How does an antibody cover a greasy patch that has charged groups all around it? This site on a HicB family antitoxin, from a type II toxin-antitoxin system of Alphaproteobacteria, sets valines, leucines and tryptophans among glutamates and arginines, with a polar loop alongside.

The target: MKVREYLSIPYLLEAQAVERDGRWTRRLRYPELGSVAAEHDDVEVALVELERARITEVMRRLRAGDPPPVPRRPLETTDQGWWARHLGLGALVEGQLDREGAELAGR

The starting antibody Fv: VH: QVQLVQSGAEVKKPGASVKVSCKASGYIFTVLAINWVRQAPGQGLEWMGEIDLREGNTYYDEKFQGRVTMTRDTSISTAYMELSRLRSDDTAVYYCARINLLQGLSLAYWGQGTTVTVSS VL: DIQMTQSPSFLSASVGDRVTITCRASQSISNELAWYQQKPEKAPKRLIYKASSLQSGVPSRFSGSGSGTEFTLTISSLQPEDFATYYCQQSYSLPLTFGQGTKLEIK

Predicted structure:
Amino acid sequence: MKVREYLSIPYLLEAQAVERDGRWTRRLRYPELGSVAAEHDDVEVALVELERARITEVMRRLRAGDPPPVPRRPLETTDQGWWARHLGLGALVEGQLDREGAELAGR
Amino acid sequence: QVQLVQSGAEVKKPGASVKVSCKASGYIFTVLAINWVRQAPGQGLEWMGEIDLREGNTYYDEKFQGRVTMTRDTSISTAYMELSRLRSDDTAVYYCARINLLQGLSLAYWGQGTTVTVSS
Amino acid sequence: DIQMTQSPSFLSASVGDRVTITCRASQSISNELAWYQQKPEKAPKRLIYKASSLQSGVPSRFSGSGSGTEFTLTISSLQPEDFATYYCQQSYSLPLTFGQGTKLEIK
């Protein structure tokens, strides 16, 4: 499975509204991907940070030789290279997207 | 509510440069990229490029490579598009725009447009 | 680059008519297709995202369909305020590209 395919796995998104100090925040998680979570009172900030955390954790696991779970088939979706660059993570994925995930182990 | 407010109309001579600003409000400015799109009189929409506002990385359409520079100033929540060596066919309305992340990657929010006229 | 071709470029119709505008992509873009309405001297307004999802506040007479390479925008009963130019746009990959537009005029 290629790196771009791992980045296209549709993990279940869990969302909660949480009250903190009289203000509402949004807590977002991908429970199938361990402790990947983000919290912010602006839902777009929380989503952006969650997506940055997802990409970072997927890449970390692939580099550790411990590939992330595949609970569902990867989606045919937006170019994950563009998405990672859009989120400021271009350097993390540059040159890696078309490699097999197993090739990243030991890097 | 997300708002993008652009700088006013500009009249320029061929060979000059123009710098259009786009001030964002109603969201955390650095979380999503700003896209620039232009439209010549009577013509369609043409994507020019985007700038990632967190790190300032830019991606330009080939047509504008070498003439366009996109920048931002995060302290005032403002993105900029500069087009150099202007020609008469650069006469257009220039828009800034961004996505709504909950609704995918098409352009949900648009500035009001900035008319740039290039004439001798 | 993914080319987007709209048909027709120009359309004359009467209030109450059913109108269909088509858009074809030069390669598969999955469902990453949006439709915009633009009135003179105004910014484009998104009507449809992800091929078929109706933007909040847009009347239900607008609908979108299609996937892959062929997409349609339908207005079920044309109203006076619907006379405008319509654009499709792909958001599958950079560069983002638009169809050439369909100008819809009153007959």

Every structure here is computed, and effects on binding are estimated from the modelled interfaces rather than measured. H: and L: mark the antibody's heavy and light chains, each numbered sequentially, and target residues have no prefix. Each mutant is built on and compared with the reference, the best design so far.

What does H:R98→Q / L:S91→F do to the starting design?

Prediction: The effect is strongly negative. H:R98 forms a salt bridge with E44 that neutral glutamine cannot replace, while L:S91 only grazes T78 and W82. The mutant cannot be placed reliably on the target, so lost charge and added bulk are only possible causes.

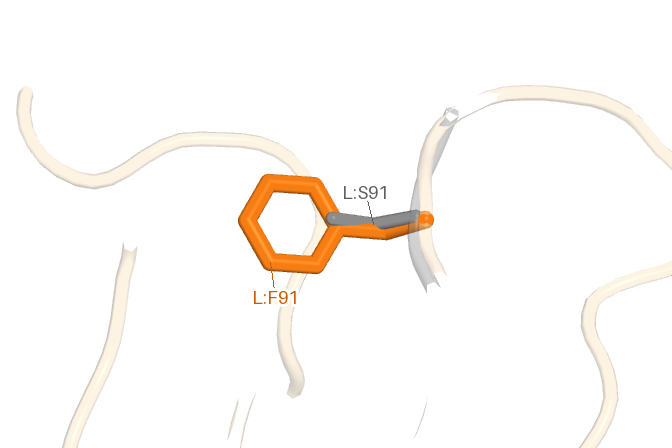
L:S91→F is laid onto the earlier pose, with the old side chain gray and the new one orange, and no target residue (blue in other close-ups) near enough to draw. Dashes in these pictures mark polar contacts in a single prediction; the discussion ignores those that don't recur across predictions.

How about H:I99→N / H:L101→K?

Prediction: A large negative effect. H:L101 sits against L47, V48 and W83, an oily surface likely to suit lysine poorly, and H:I99 lightly touches E44, W83 and H86. Again the mutant's pose is too uncertain to show new contacts.

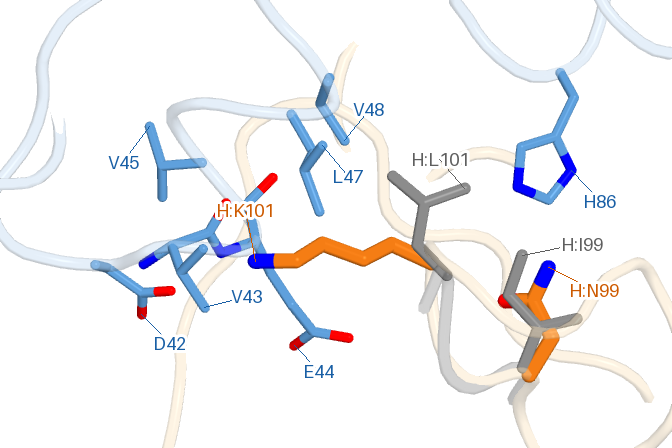
H:I99→N / H:L101→K is laid onto the earlier pose near E44, L47, V48 and H86.

What happens with H:D52→E / L:E32→Q?

Prediction: The effect is positive, and this mutant becomes the reference. H:D52 only skims R85, H86 and G88, whereas glutamate, one carbon longer, rests against G88. L:Q32 trades a hydrogen bond to T78 for contact with T77. Extra reach may help, as may shedding a charge near the loop carrying E76 and D79.

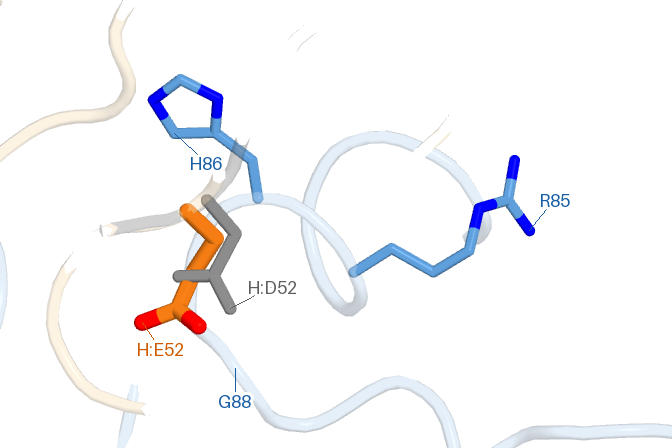
H:D52→E is shown with R85, H86 and G88.

Where does H:N100→Q / L:L94→D lead?

Prediction: To a positive effect, so both substitutions carry forward. L:D94 keeps leucine's contact with W82 and adds a salt bridge to R85, which plausibly outweighs its closeness to the like-charged D79. H:Q100 gives up a faint contact with E44, and neighbouring H:L101 loses its backbone hydrogen bond to that residue.

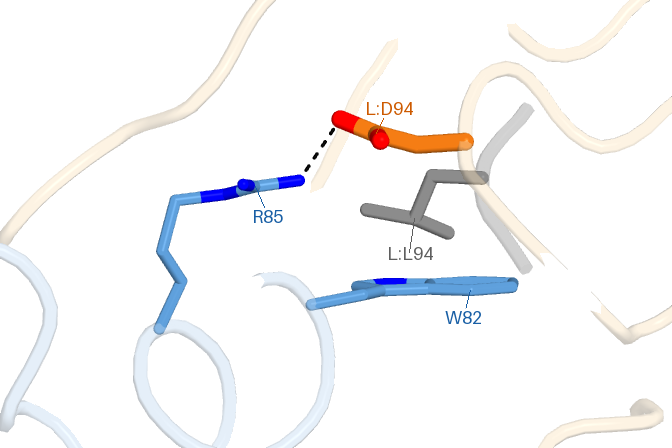
L:L94→D is shown with W82 and R85.

How does H:V31→Y / H:L101→Y fare?

Prediction: The effect is negative. H:Y31 keeps V45 and V48 and reaches E49, while H:Y101 keeps L47 and V48 and adds E51 and W83. Both lose E44. This helix may fit compact aliphatic side chains better than large rings.

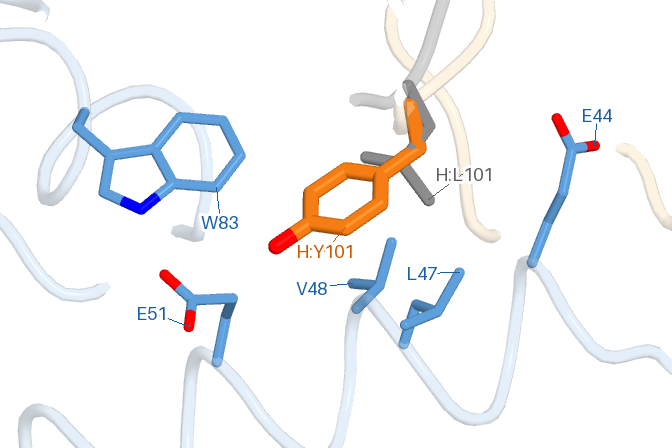
H:L101→Y appears among E44, L47, V48, E51 and W83.

What comes of H:Y59→F / L:D94→E?

Prediction: An essentially neutral effect, and the reference stays. H:F59 lies against R85 as tyrosine does, suggesting that the hydroxyl is dispensable. L:E94 retains the R85 salt bridge and W82 contact, gains a hydrogen bond to W82 and avoids D79, yet the pair brings no clear advantage.

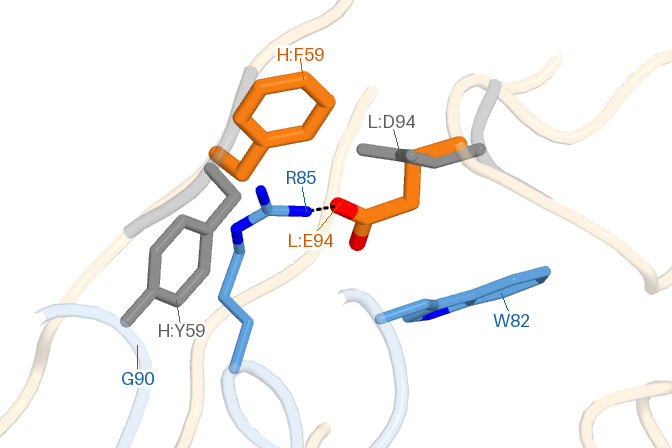
H:Y59→F / L:D94→E is shown with W82, R85 and G90.

And H:L105→F / L:D94→L?

Prediction: Here the effect is negative. H:L105 touches T78, W82, W83 and H86, and phenylalanine keeps all but H86. L:L94 still meets W82 but cannot pair with the charge of R85. Either loss could contribute.

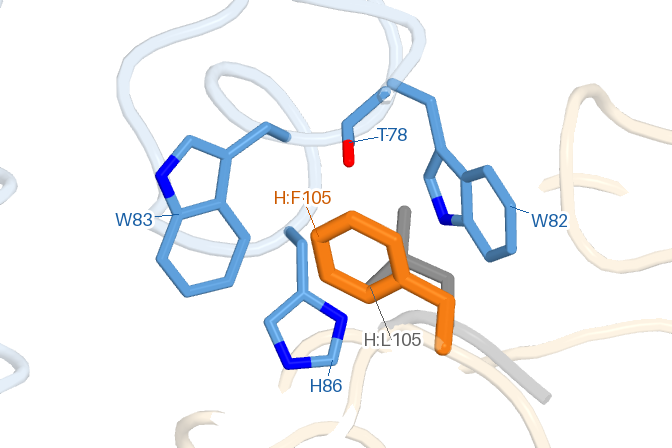
H:L105→F appears with T78, W82, W83 and H86.

What does H:Y27→H / L:S91→F change?

Prediction: The effect is sharply negative. H:H27 merely shifts a glancing contact from E44 to D42. L:S91 makes a backbone hydrogen bond to T78 in this reference, while L:F91 finds no stable contact. Both mutants carrying this phenylalanine fare badly, hinting that the position has little room, though neither tests it alone.

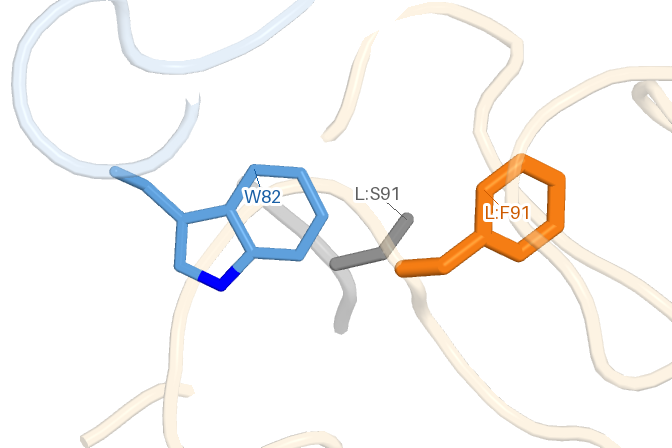
L:S91→F is shown with W82.

What if the pair is H:Y27→S / H:V31→F?

Prediction: A negative effect. H:S27 turns a slight touch on E44 into a hydrogen bond, but H:F31 leaves E44 and V45, keeping V48 and reaching E49. As with tyrosine there, a ring seems to fit less well than valine.

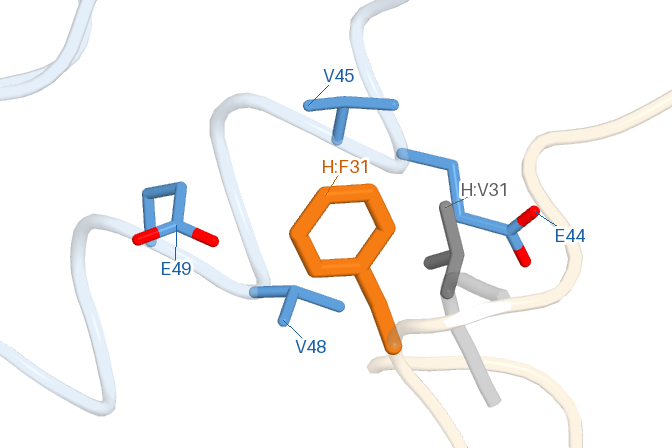
H:V31→F appears beside E44, V45, V48 and E49.

How does H:Q100→N / H:L105→T compare?

Prediction: The effect is positive, making this the new reference. With asparagine restored, H:N100 brushes E44 and the H:L101 backbone regains its hydrogen bond to it. H:T105 keeps W82 and W83 while releasing T78 and H86, and H:I99 now meets W83. The shorter side chains may let this loop settle better, but their contributions cannot be separated.

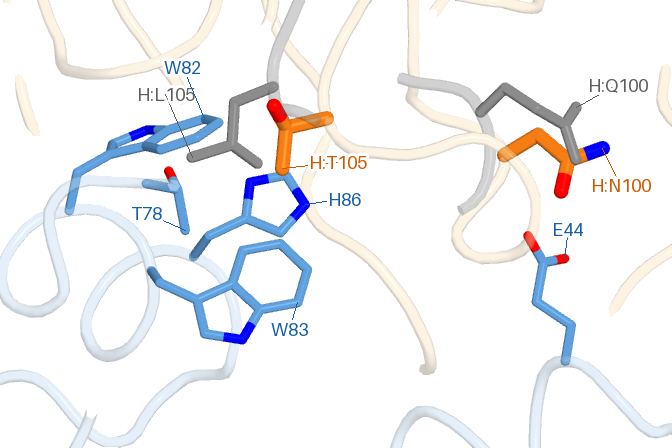
H:Q100→N / H:L105→T is shown with E44, T78, W82, W83 and H86.

What follows from H:I99→L / L:D94→W?

Prediction: The effect comes out negative. Leucine branches differently from isoleucine, and H:L99 holds H86 but loses W83. L:W94 stays against W82 without the R85 salt bridge, for which a larger hydrophobic surface may be a poor exchange.

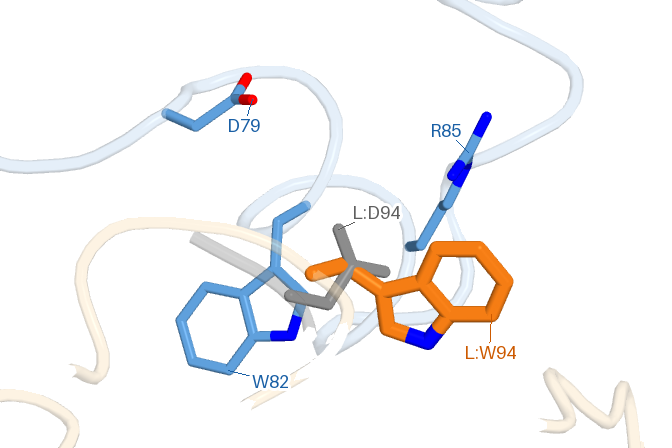
L:D94→W appears with D79, W82 and R85.

What about L:Y92→D / L:D94→L?

Prediction: A strongly negative effect. L:Y92 lies along E76, T77, T78 and D79. Aspartate retains only the backbone-to-backbone hydrogen bond with D79, and its charge is probably unwelcome by this acidic loop. L:L94 also forfeits the R85 salt bridge.

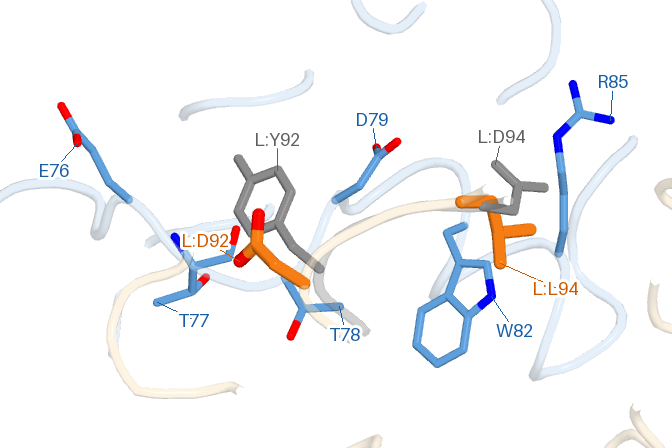
L:Y92→D / L:D94→L is shown with E76 through D79, W82 and R85.

How does the interface respond to H:T105→F / L:D94→L?

Prediction: With a large negative effect. H:F105 adds T78 to its tryptophan contacts, but H:I99 loses W83, perhaps crowded out by the ring. L:L94 again lacks the bridge to R85, and L:S93 loses its hydrogen bond to D79.

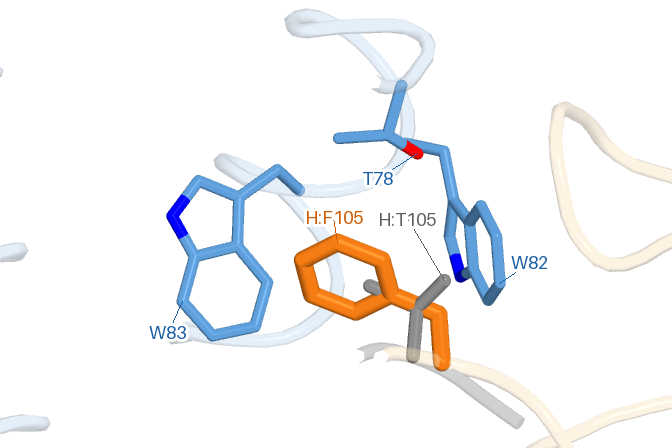
H:T105→F appears with T78, W82 and W83.

What does L:I29→L / L:Y92→N do?

Prediction: Its effect is strongly negative. L:L29 gains only a faint touch on E76. L:N92, like aspartate before it, keeps just the backbone bond to D79. Since asparagine is neutral, losing the ring is a likelier shared explanation than charge alone.

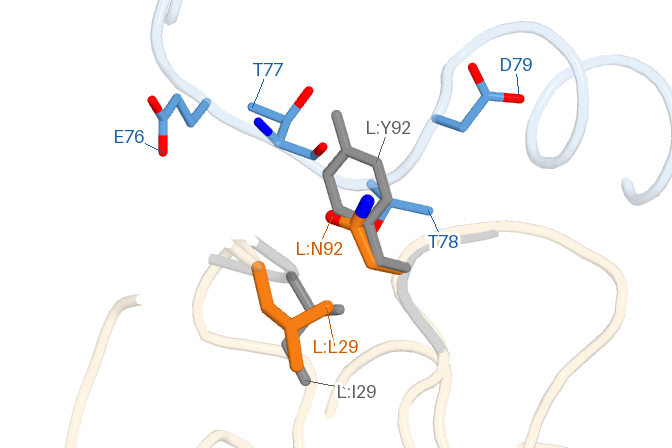
L:I29→L / L:Y92→N is shown with E76, T77, T78 and D79.

What happens with H:N100→Q / L:S91→N?

Prediction: The effect is large and negative. H:Q100 drops a light contact with E44, and L:N91 grazes T78 but no longer W82. These small changes hardly explain the result, although elsewhere H:L32 loses E44 and V48, and H:E50 its hydrogen bond to W82. Because H:Q100 appears in an earlier improvement, suspicion leans toward L:N91.

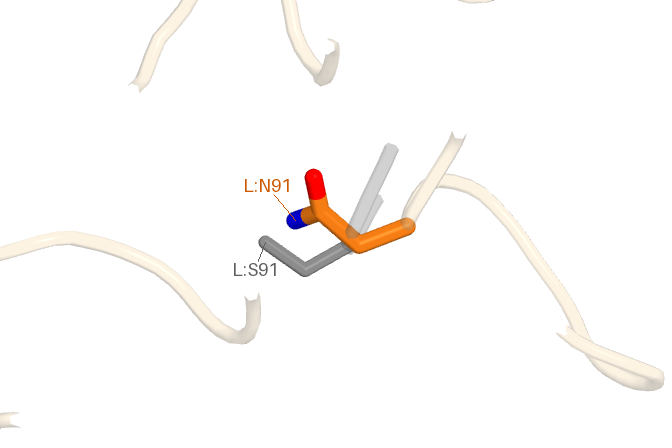
L:S91→N is shown with no target residue near enough to draw.

The best design overall is the reference that emerges from H:Q100→N / H:L105→T. Its net substitutions are H:D52→E / H:L105→T / L:E32→Q / L:L94→D. Their predicted effect relative to the start is strongly positive, and the interface is modelled with confidence.

Its sequence: VH: QVQLVQSGAEVKKPGASVKVSCKASGYIFTVLAINWVRQAPGQGLEWMGEIELREGNTYYDEKFQGRVTMTRDTSISTAYMELSRLRSDDTAVYYCARINLLQGTSLAYWGQGTTVTVSS VL: DIQMTQSPSFLSASVGDRVTITCRASQSISNQLAWYQQKPEKAPKRLIYKASSLQSGVPSRFSGSGSGTEFTLTISSLQPEDFATYYCQQSYSDPLTFGQGTKLEIK

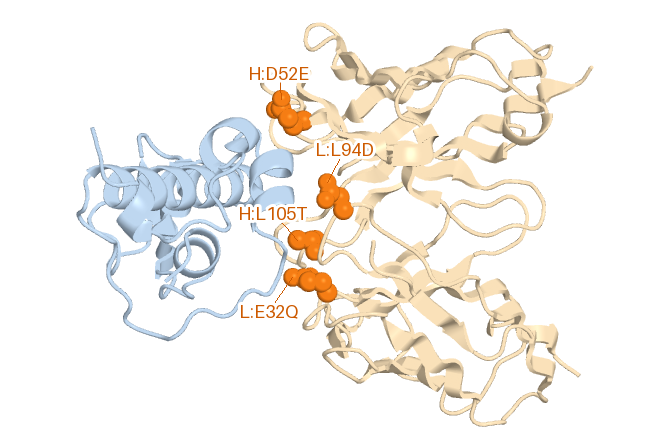
The final complex shows the target in pale blue, the binder in pale orange and side chains that differ from the start as orange spheres.

For this target, the predictions favor aliphatic side chains on the hydrophobic patch: H:V31 on V45 and V48, H:L101 on L47, V48 and W83, and H:I99 on W83 and H86, with a small H:T105 beside the tryptophans. Along the E76 to D79 loop they favor the broad ring of L:Y92, with neutral L:Q32 nearby.

Around the edge, the preferred models match charges, pairing H:R98 with E44, H:R54 with E49, and aspartate or glutamate at L:94 with R85, while H:E52 reaches G88. The predictions argue against rings at H:31, H:101 and H:105, lysine at H:101, enlarging L:S91, shrinking L:Y92 and removing the acid at L:94. Since every mutant changes two residues, each single-position preference remains an inference.